The target is a GCN5-related N-acetyltransferase from Sulfobacillus acidophilus.

Target sequence: MVIREALASDRNALQSLYEELVSRNVLVTSTQIERFLKDDDNFLFVCDDSGLVLGTAQLGICMDAMFNNQPFAVVENVIVDSRHRRKGVGMRLLHHIETVCRARHCTKIMLVSGAERHGGHALFKRAGYVSDAMVGFKKYLGQSKGKGK

Starting minibinder sequence: MTEKEALVLTFYTVLDKYEKGKPKSIFRKALAIAAAYGEDNPEFKKFYLEAKKEVNSKNFSAEKVRELTEKLAE

Backbone model:
């Protein structure tokens, strides 16, 4: 079981995972996967178990004006294949992300999760994320067929 | 694929992009991934430190990073 960046050949597996994650139409393209690979600050990770993609998570590293050029990070689109839960896939993804963020000198990692996603909330709490110290706000802008922009 | 194969692939991918005209800064991504693999593996940690030293050197040689990657892949 290996955490690696997604390749264009993972398109169908990612499509299937994201269709479990959201109720909107999903379109994953090889071109978009390749854009992540080319980008210095955006990572699309998969959990690969002998050629089977068991889960994915997306990491973005953002500039921060306040902390002597130390960045912060945002995690999005975390999903584990429902048929392969309880194998530690989620924790492996989050641990790998945390170590990448430490190597990039990130001061914090932020994510939001839908209020109804209790399994994901338990995962994030086990990974050390705090849910009761702040309030998250989200606004959909309606510009795309996915999750807003 | 194995962790070694994934790390080797990561570095071949950025080496290819650099040879096609991308700036040296793309190695920052590969180095962060190598740091993650090196957390619990001394062979990967050694590779990470050697690659980091080369990428940060005044006389950066992508060819030397490729040689390090090929040696890791053996």
């Amino acid at each position: 079981m290996v955490i690696r960046e997604a390749l264009a050949s993972d398109r169908n597996a990612l499509q299937s995972l994201y269709e479990e994650l959201v109720s909107r139409n999903v379109l994953v393209t090889s071109t978009q996967i390749e854009r992540f690979l080319k980008d210095d600050d955006n990572f699309l990770f998969v959990c690969d178990d002998s050629g089977l993609v068991l889960g994915t998570a997306q990491l973005g590293i953002c500039m921060d004006a306040m902390f002597n050029n130390q960045p912060f990070a945002v995690v999005e689109n975390v999903i584990v294949d429902s048929r392969h839960r309880r194998k530690g896939v989620g924790m492996r993804l989050l641990h790998h992300i945390e170590t990448v963020c430490r190597a990039r000198h990130c001061t914090k990692i932020m994510l939001v999760s839908g209020a109804e996603r209790h399994g994901g909330h338990a995962l994030f709490k086990r990974a050390g994320y705090v849910s009761d110290a702040m309030v998250g706000f989200k606004k959909y802008l309606g510009q795309s067929k996915g999750k807003g922009k | 694929m194995t962790e070694k194969e994934a790390l080797v692939l990561t570095f071949y991918t950025v080496l290819d992009k650099y040879e096609k005209g991308k700036p040296k800064s793309i190695f920052r991504k590969a180095l962060a991934i190598a740091a993650a693999y090196g957390e619990d593996n001394p062979e990967f940690k050694k590779f990470y430190l050697e690659a980091k030293k080369e990428v940060n050197s005044k006389n950066f040689s992508a060819e030397k990073v490729r040689e390090l990657t090929e040696k890791l892949a053996e």

All structures and outcomes here are computed, and none rests on a binding measurement.

## Candidate 1

T2V/A6M/R28Q ranks far worse than the starting design, our first baseline. Binder T2 and A6 only graze the target's first strand, while R28, on helix 2, forms a salt bridge with target D40. Glutamine gives up that charge pairing, but the variant cannot be placed reliably, so the cause stays open.

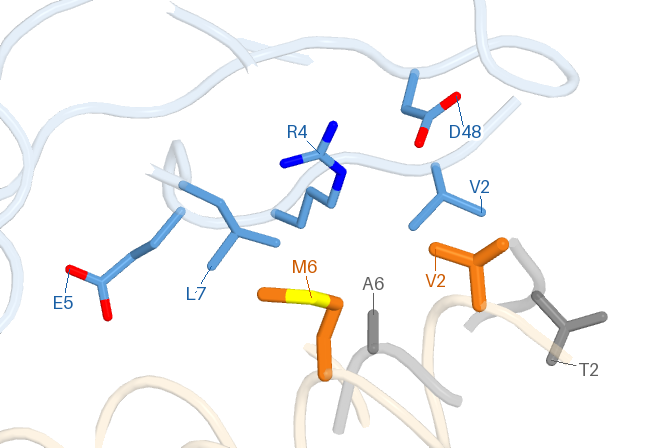
A6M and T2V near target V2, R4 and E5, with old side chains gray, new ones orange and target residues blue. Only one of the repeated predictions is pictured each time, with dashes for its possible hydrogen bonds; the discussion ignores those that don't recur across predictions.

## Candidate 2

With I33V/Y37F, predicted affinity falls sharply. On helix 2, I33 rests against target E5 and F43, whereas the shorter valine only brushes F43 and V100. Y37 hydrogen-bonds to the target's I3 backbone and leans on H96; phenylalanine, lacking the hydroxyl, contacts V2 instead. Either loss could matter.

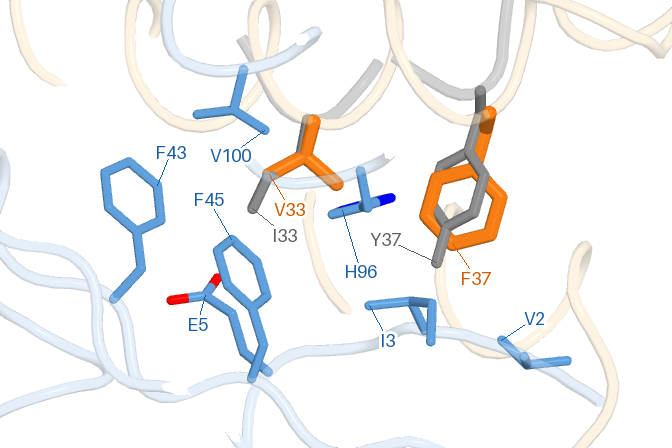
Y37F and I33V with target V2, I3, F43 and H96.

## Candidate 3

T2W/K29F is a much poorer predicted binder, with no dependable docking. Binder K29, on helix 2, forms a salt bridge with target E5 and hydrogen-bonds to the backbone of F36, D39 and N42. A phenyl ring can do neither, which seems a likelier problem than the change at peripheral T2.

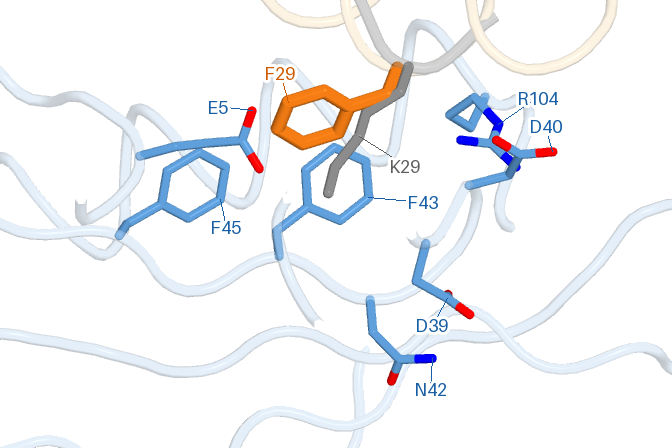
K29F laid onto the baseline pose, with target E5, D39, N42 and F43.

## Candidate 4

T2Y/Y37T is predicted to be very harmful, and the binder's position becomes uncertain. Threonine keeps a hydroxyl but is probably too short to reach the target's I3 backbone as Y37 does. The added bulk at binder position 2 may also contribute.

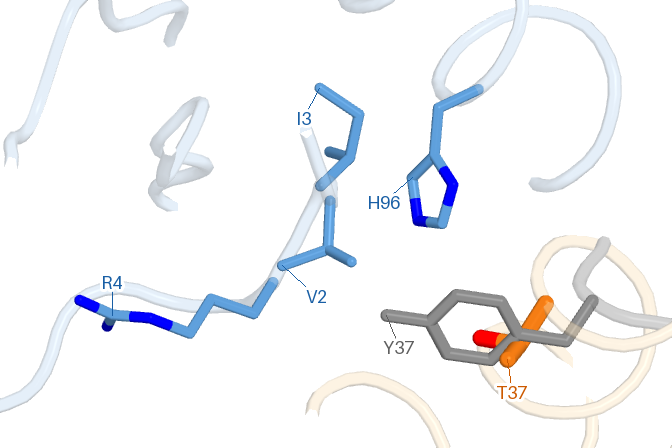
Y37T with target V2, I3, R4 and H96.

## Candidate 5

K17V/I26H/E39L is predicted to be harmless, ranking about level, and is not kept. On helix 1, valine retains K17's contact with target K38 but loses its hydrogen bond to the L37 backbone. Binder H26 picks up that bond and another to target D40, which I26 only skims. Leucine gives up binder E39's contacts with target H95 and T99. Gains and losses may cancel.

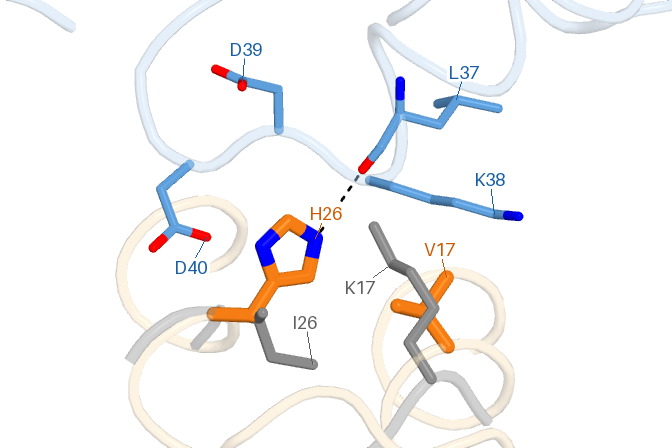
I26H and K17V with target L37, K38, D39 and D40.

## Candidate 6

T2V/L9Y/K29I ranks far below the baseline and yields no trustworthy complex. Binder L9 normally lies against target L7, and tyrosine's effect there is unknown. Isoleucine at 29 is nonpolar, so the lysine's salt bridge and backbone hydrogen bonds are again unavailable.

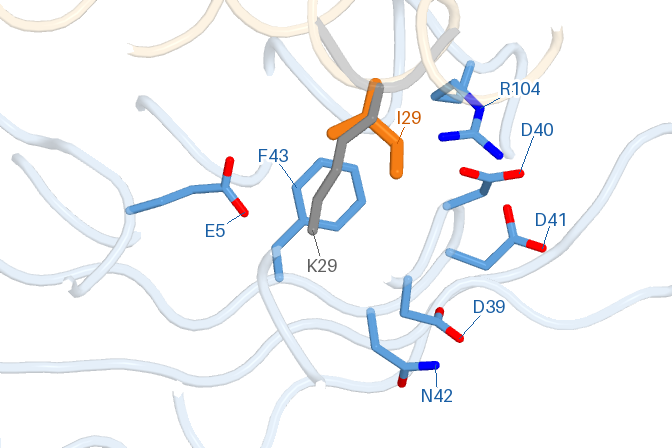
K29I laid onto the baseline pose, with target E5, D39, N42 and F43.

## Candidate 7

R28K/Y37V is predicted to diminish binding. Lysine keeps the charge at binder position 28 but loses the bridge to target D40, settling against the similarly charged R104. Valine at 37 loses the bond to target I3 and scarcely reaches H96. Both sites give up a polar contact.

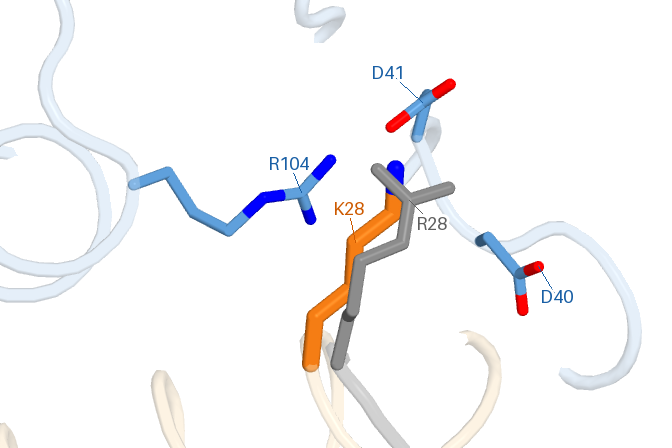
R28K with target D40, D41 and R104.

## Candidate 8

Predicted affinity drops steeply for E3R/K29M/Y37L, which has no convincing placement. Binder E3 ordinarily touches target V2. Methionine approximates lysine's shape without its charge, and leucine lacks tyrosine's hydroxyl, so helix 2 plausibly loses two polar anchors at once.

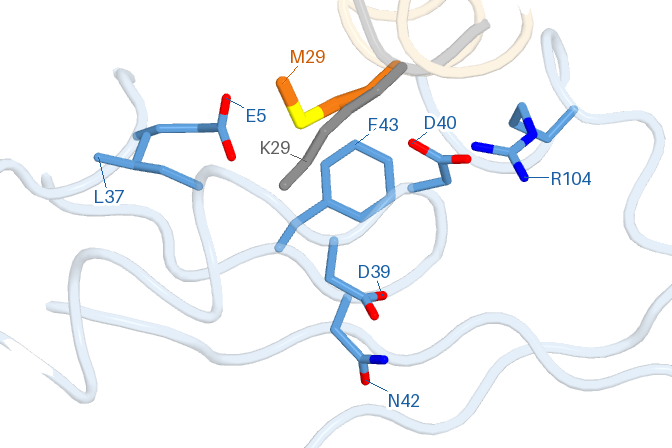
K29M laid onto the baseline pose, with target E5, D39, N42 and F43.

## Candidate 9

L9R/K17R is a better predicted binder and becomes the baseline. Both mutations sit on helix 1. R9 keeps leucine's contact with target L7, while R17 stays against target K38 and moves its hydrogen bond from the L37 backbone to that of K38. Arginine's long chain and several donors may suit this edge, though neither mutation can be credited alone.

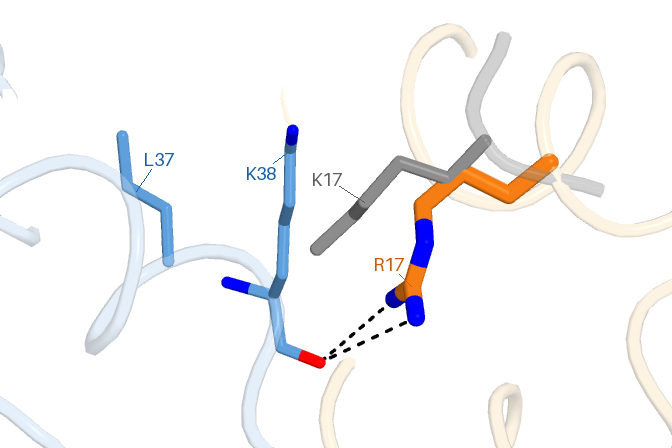
K17R with target L37 and K38.

## Candidate 10

R17K/R28K ranks much worse than the new baseline. The restored K17 makes only glancing contact with target L37 and K38, and K28 again loses target D40 while staying beside R104. Both charges are conserved, suggesting that arginine's reach or bonding geometry matters at one or both sites.

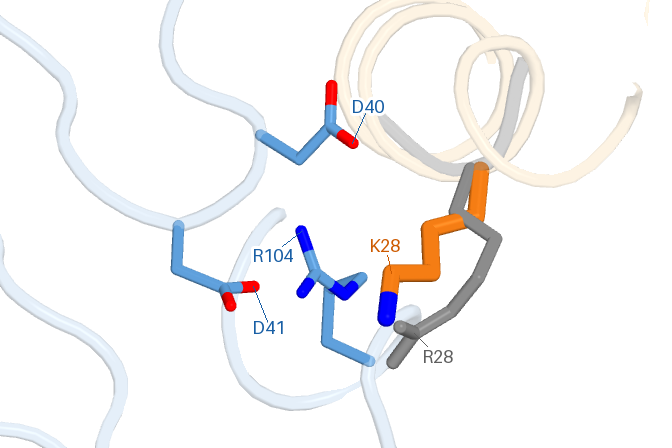
R28K beside target D40, D41 and R104.

## Candidate 11

R9I/K29H/Y37I is predicted to diminish binding greatly, leaving the complex unresolved. Histidine is shorter than lysine and mostly neutral, a doubtful partner for target E5 and the nearby backbone carbonyls. Isoleucine at 37 cannot bond to target I3, and the effect at position 9 cannot be separated out.

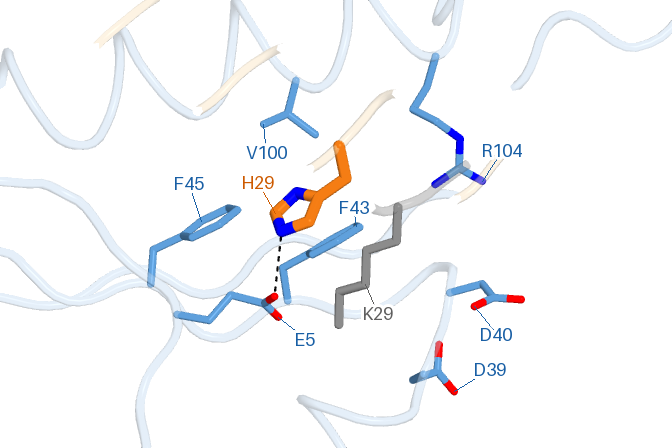
K29H with target E5, D39, D40 and F43.

## Candidate 12

For R17W/A36V, predicted affinity falls a long way. Tryptophan still lies against target K38 but loses the backbone hydrogen bond. Valine keeps A36's contacts with target H96 and T99, although its branching might crowd that helix. With several contacts gained elsewhere, the size of the drop is not well explained.

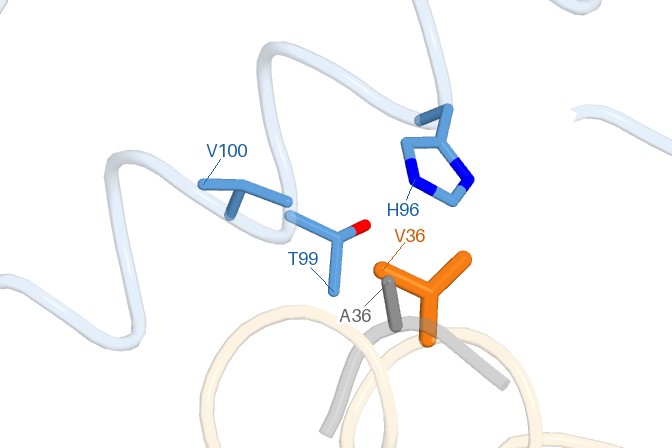
A36V with target H96, T99 and V100.

## Candidate 13

R28S/K29V/Y37R ranks worse, and the binder shifts. Serine loses the bridge to target D40, and valine trades K29's polar network for contact with target V100 and R104. R37 preserves the hydrogen bond to target I3, while binder K22 now pairs with D40. These may cushion the loss, since this variant still docks without K29.

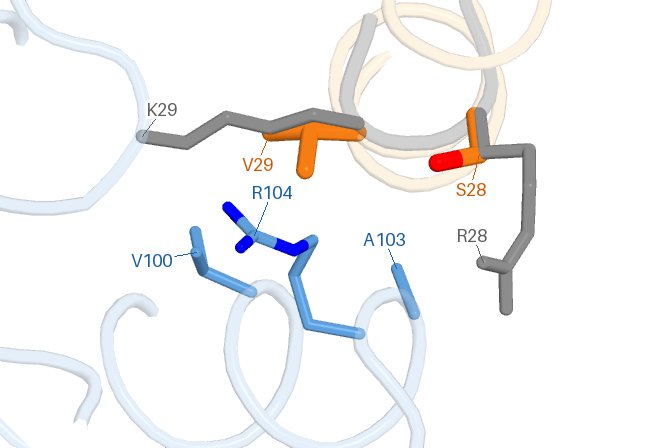
K29V and R28S with target V100, A103 and R104, the old binder laid onto the new pose.

## Candidate 14

E3L/R17Y/A32R is a far poorer predicted binder, also in a shifted position. Leucine keeps the contact with target V2, and tyrosine bonds to target E34 instead of the K38 backbone. Binder A32 fits against target V100 and R104; arginine loses V100 and brings a positive charge beside R104, a plausible source of repulsion.

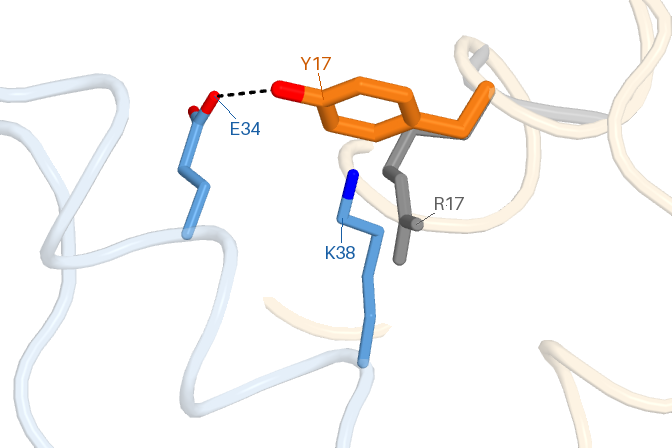
R17Y with target E34 and K38, the old binder laid onto the new pose.

## Candidate 15

E3A/Y12N/I26V is predicted to boost binding, and all three mutations join the baseline. A3 still touches target V2, position 12 has no consistent target contact before or after, and V26 skims target D40 as isoleucine did. Elsewhere, binder M1 gains a backbone hydrogen bond to target D48, and A6 settles against target R4. The N-terminus may seat better, but the mutated residues' own contacts do not explain the gain.

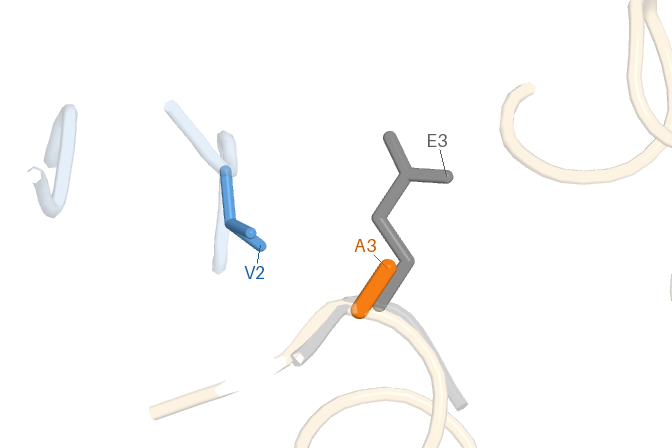
E3A beside target V2.

## Candidate 16

K29G/A32L ranks far worse, with no reliable binding mode. Glycine removes the side chain that links target E5 to the backbone around D39, and it tends to destabilize helices. Leucine may also be too large for A32's place against target V100 and R104.

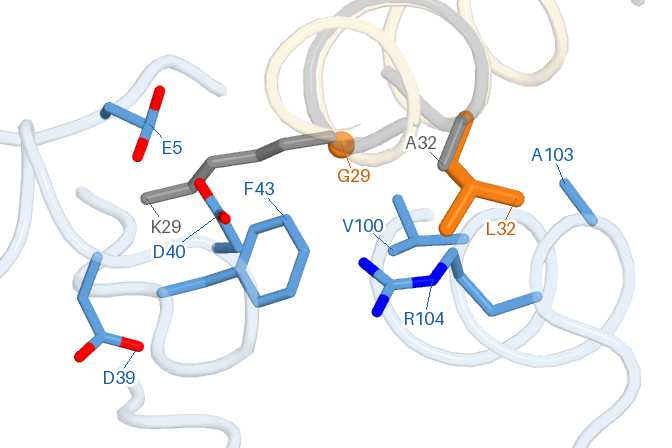
K29G and A32L laid onto the baseline pose, with target E5, F43, V100 and R104.

## Candidate 17

V26D/A35L/Y37F is predicted to be strongly harmful. Aspartate puts a negative charge near target D40, whose salt bridge passes from binder R17, its partner in this baseline, to R28. Phenylalanine keeps contact with target H96 but loses the I3 hydrogen bond. L35 meets target T99 and A103 more fully than alanine does, apparently without compensating.

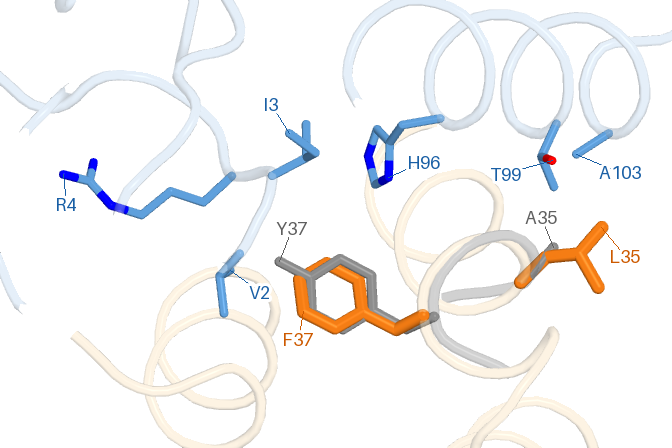
Y37F and A35L with target I3, H96, T99 and A103.

## Candidate 18

Predicted affinity falls heavily with R17L/K29E/Y37F, and no credible complex emerges. Leucine cannot make R17's polar contacts with target K38 and D40, and phenylalanine cannot bond to I3. Glutamate reverses the charge at position 29, where target E5 and the backbone carbonyls would probably repel it.

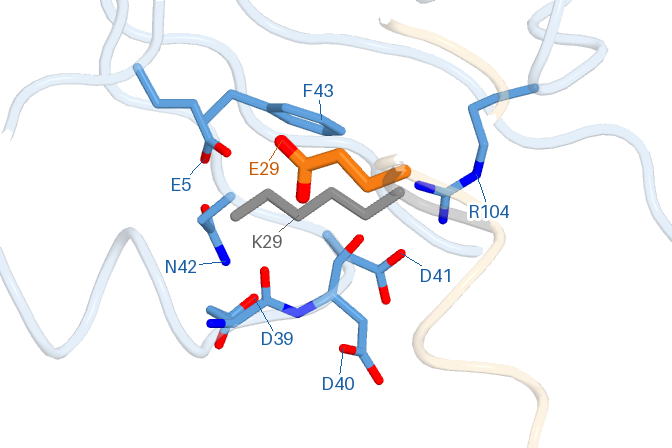
K29E laid onto the baseline pose, with target E5, D39, D40 and N42.

## Candidate 19

T10R/K29Y/A32W ranks far worse and cannot be docked with confidence. Binder T10 only brushes target E5, and an arginine there does not rescue the variant. Tyrosine lacks K29's charge, and tryptophan probably overfills the space against target V100 and R104.

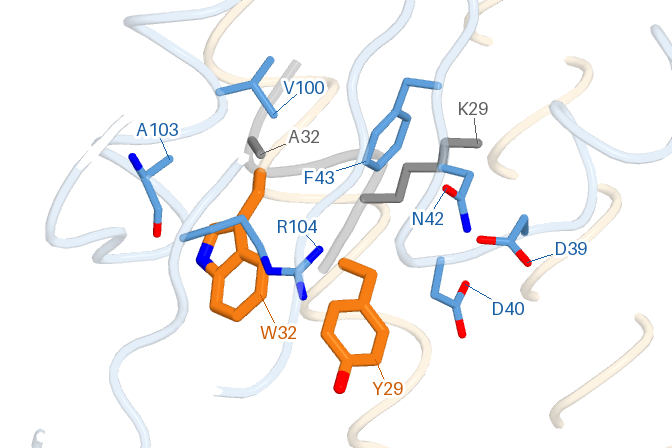
K29Y and A32W with target D39, F43, V100 and R104.

## What the target wants

The best design is candidate 15, carrying E3A/L9R/Y12N/K17R/I26V. It ranks far better than the start, and its interface is predicted with confidence.

Final sequence: MTAKEALVRTFNTVLDRYEKGKPKSVFRKALAIAAAYGEDNPEFKKFYLEAKKEVNSKNFSAEKVRELTEKLAE

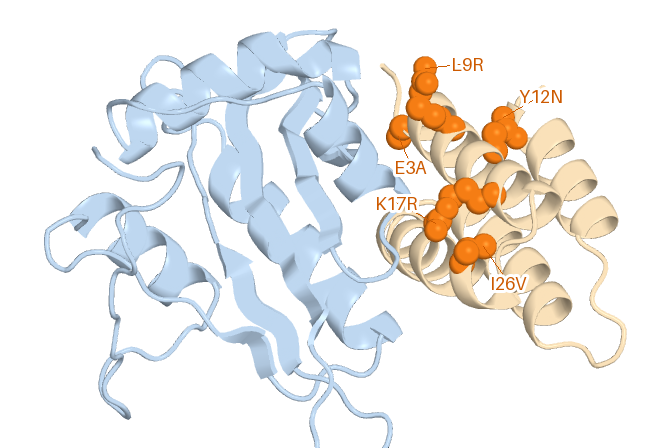
The whole final complex, target pale blue and binder pale orange, with side chains that differ from the start as orange spheres.

The predictions favor keeping the contact face of helix 2, though every mutation was tested alongside others, so individual roles remain inferences. Lysine suits position 29, pairing with target E5 and donating hydrogen bonds to the F36, D39 and N42 backbone. Tyrosine suits 37, reaching the target's I3 backbone while resting on H96. Every candidate replacing either ranks worse.

Between them, isoleucine at 33 covers target F43 and F45, and alanines at 32 and 36 fit closely against the target helix bearing H96, T99, V100 and R104. Arginine is favored at 28, although its bridge to target D40 is absent from the final model. Binder E39 bonds to target H95 and T99 but looks more negotiable.

On helix 1, the favored combination has arginine at 9 against target L7, arginine at 17 engaging K38 and D40, and alanines at 3 and 6 against V2 and R4. The predictions argue against losing the polar groups at 29 and 37, enlarging 32 or 36, shortening 33, and placing acidic side chains near target E5 or D40.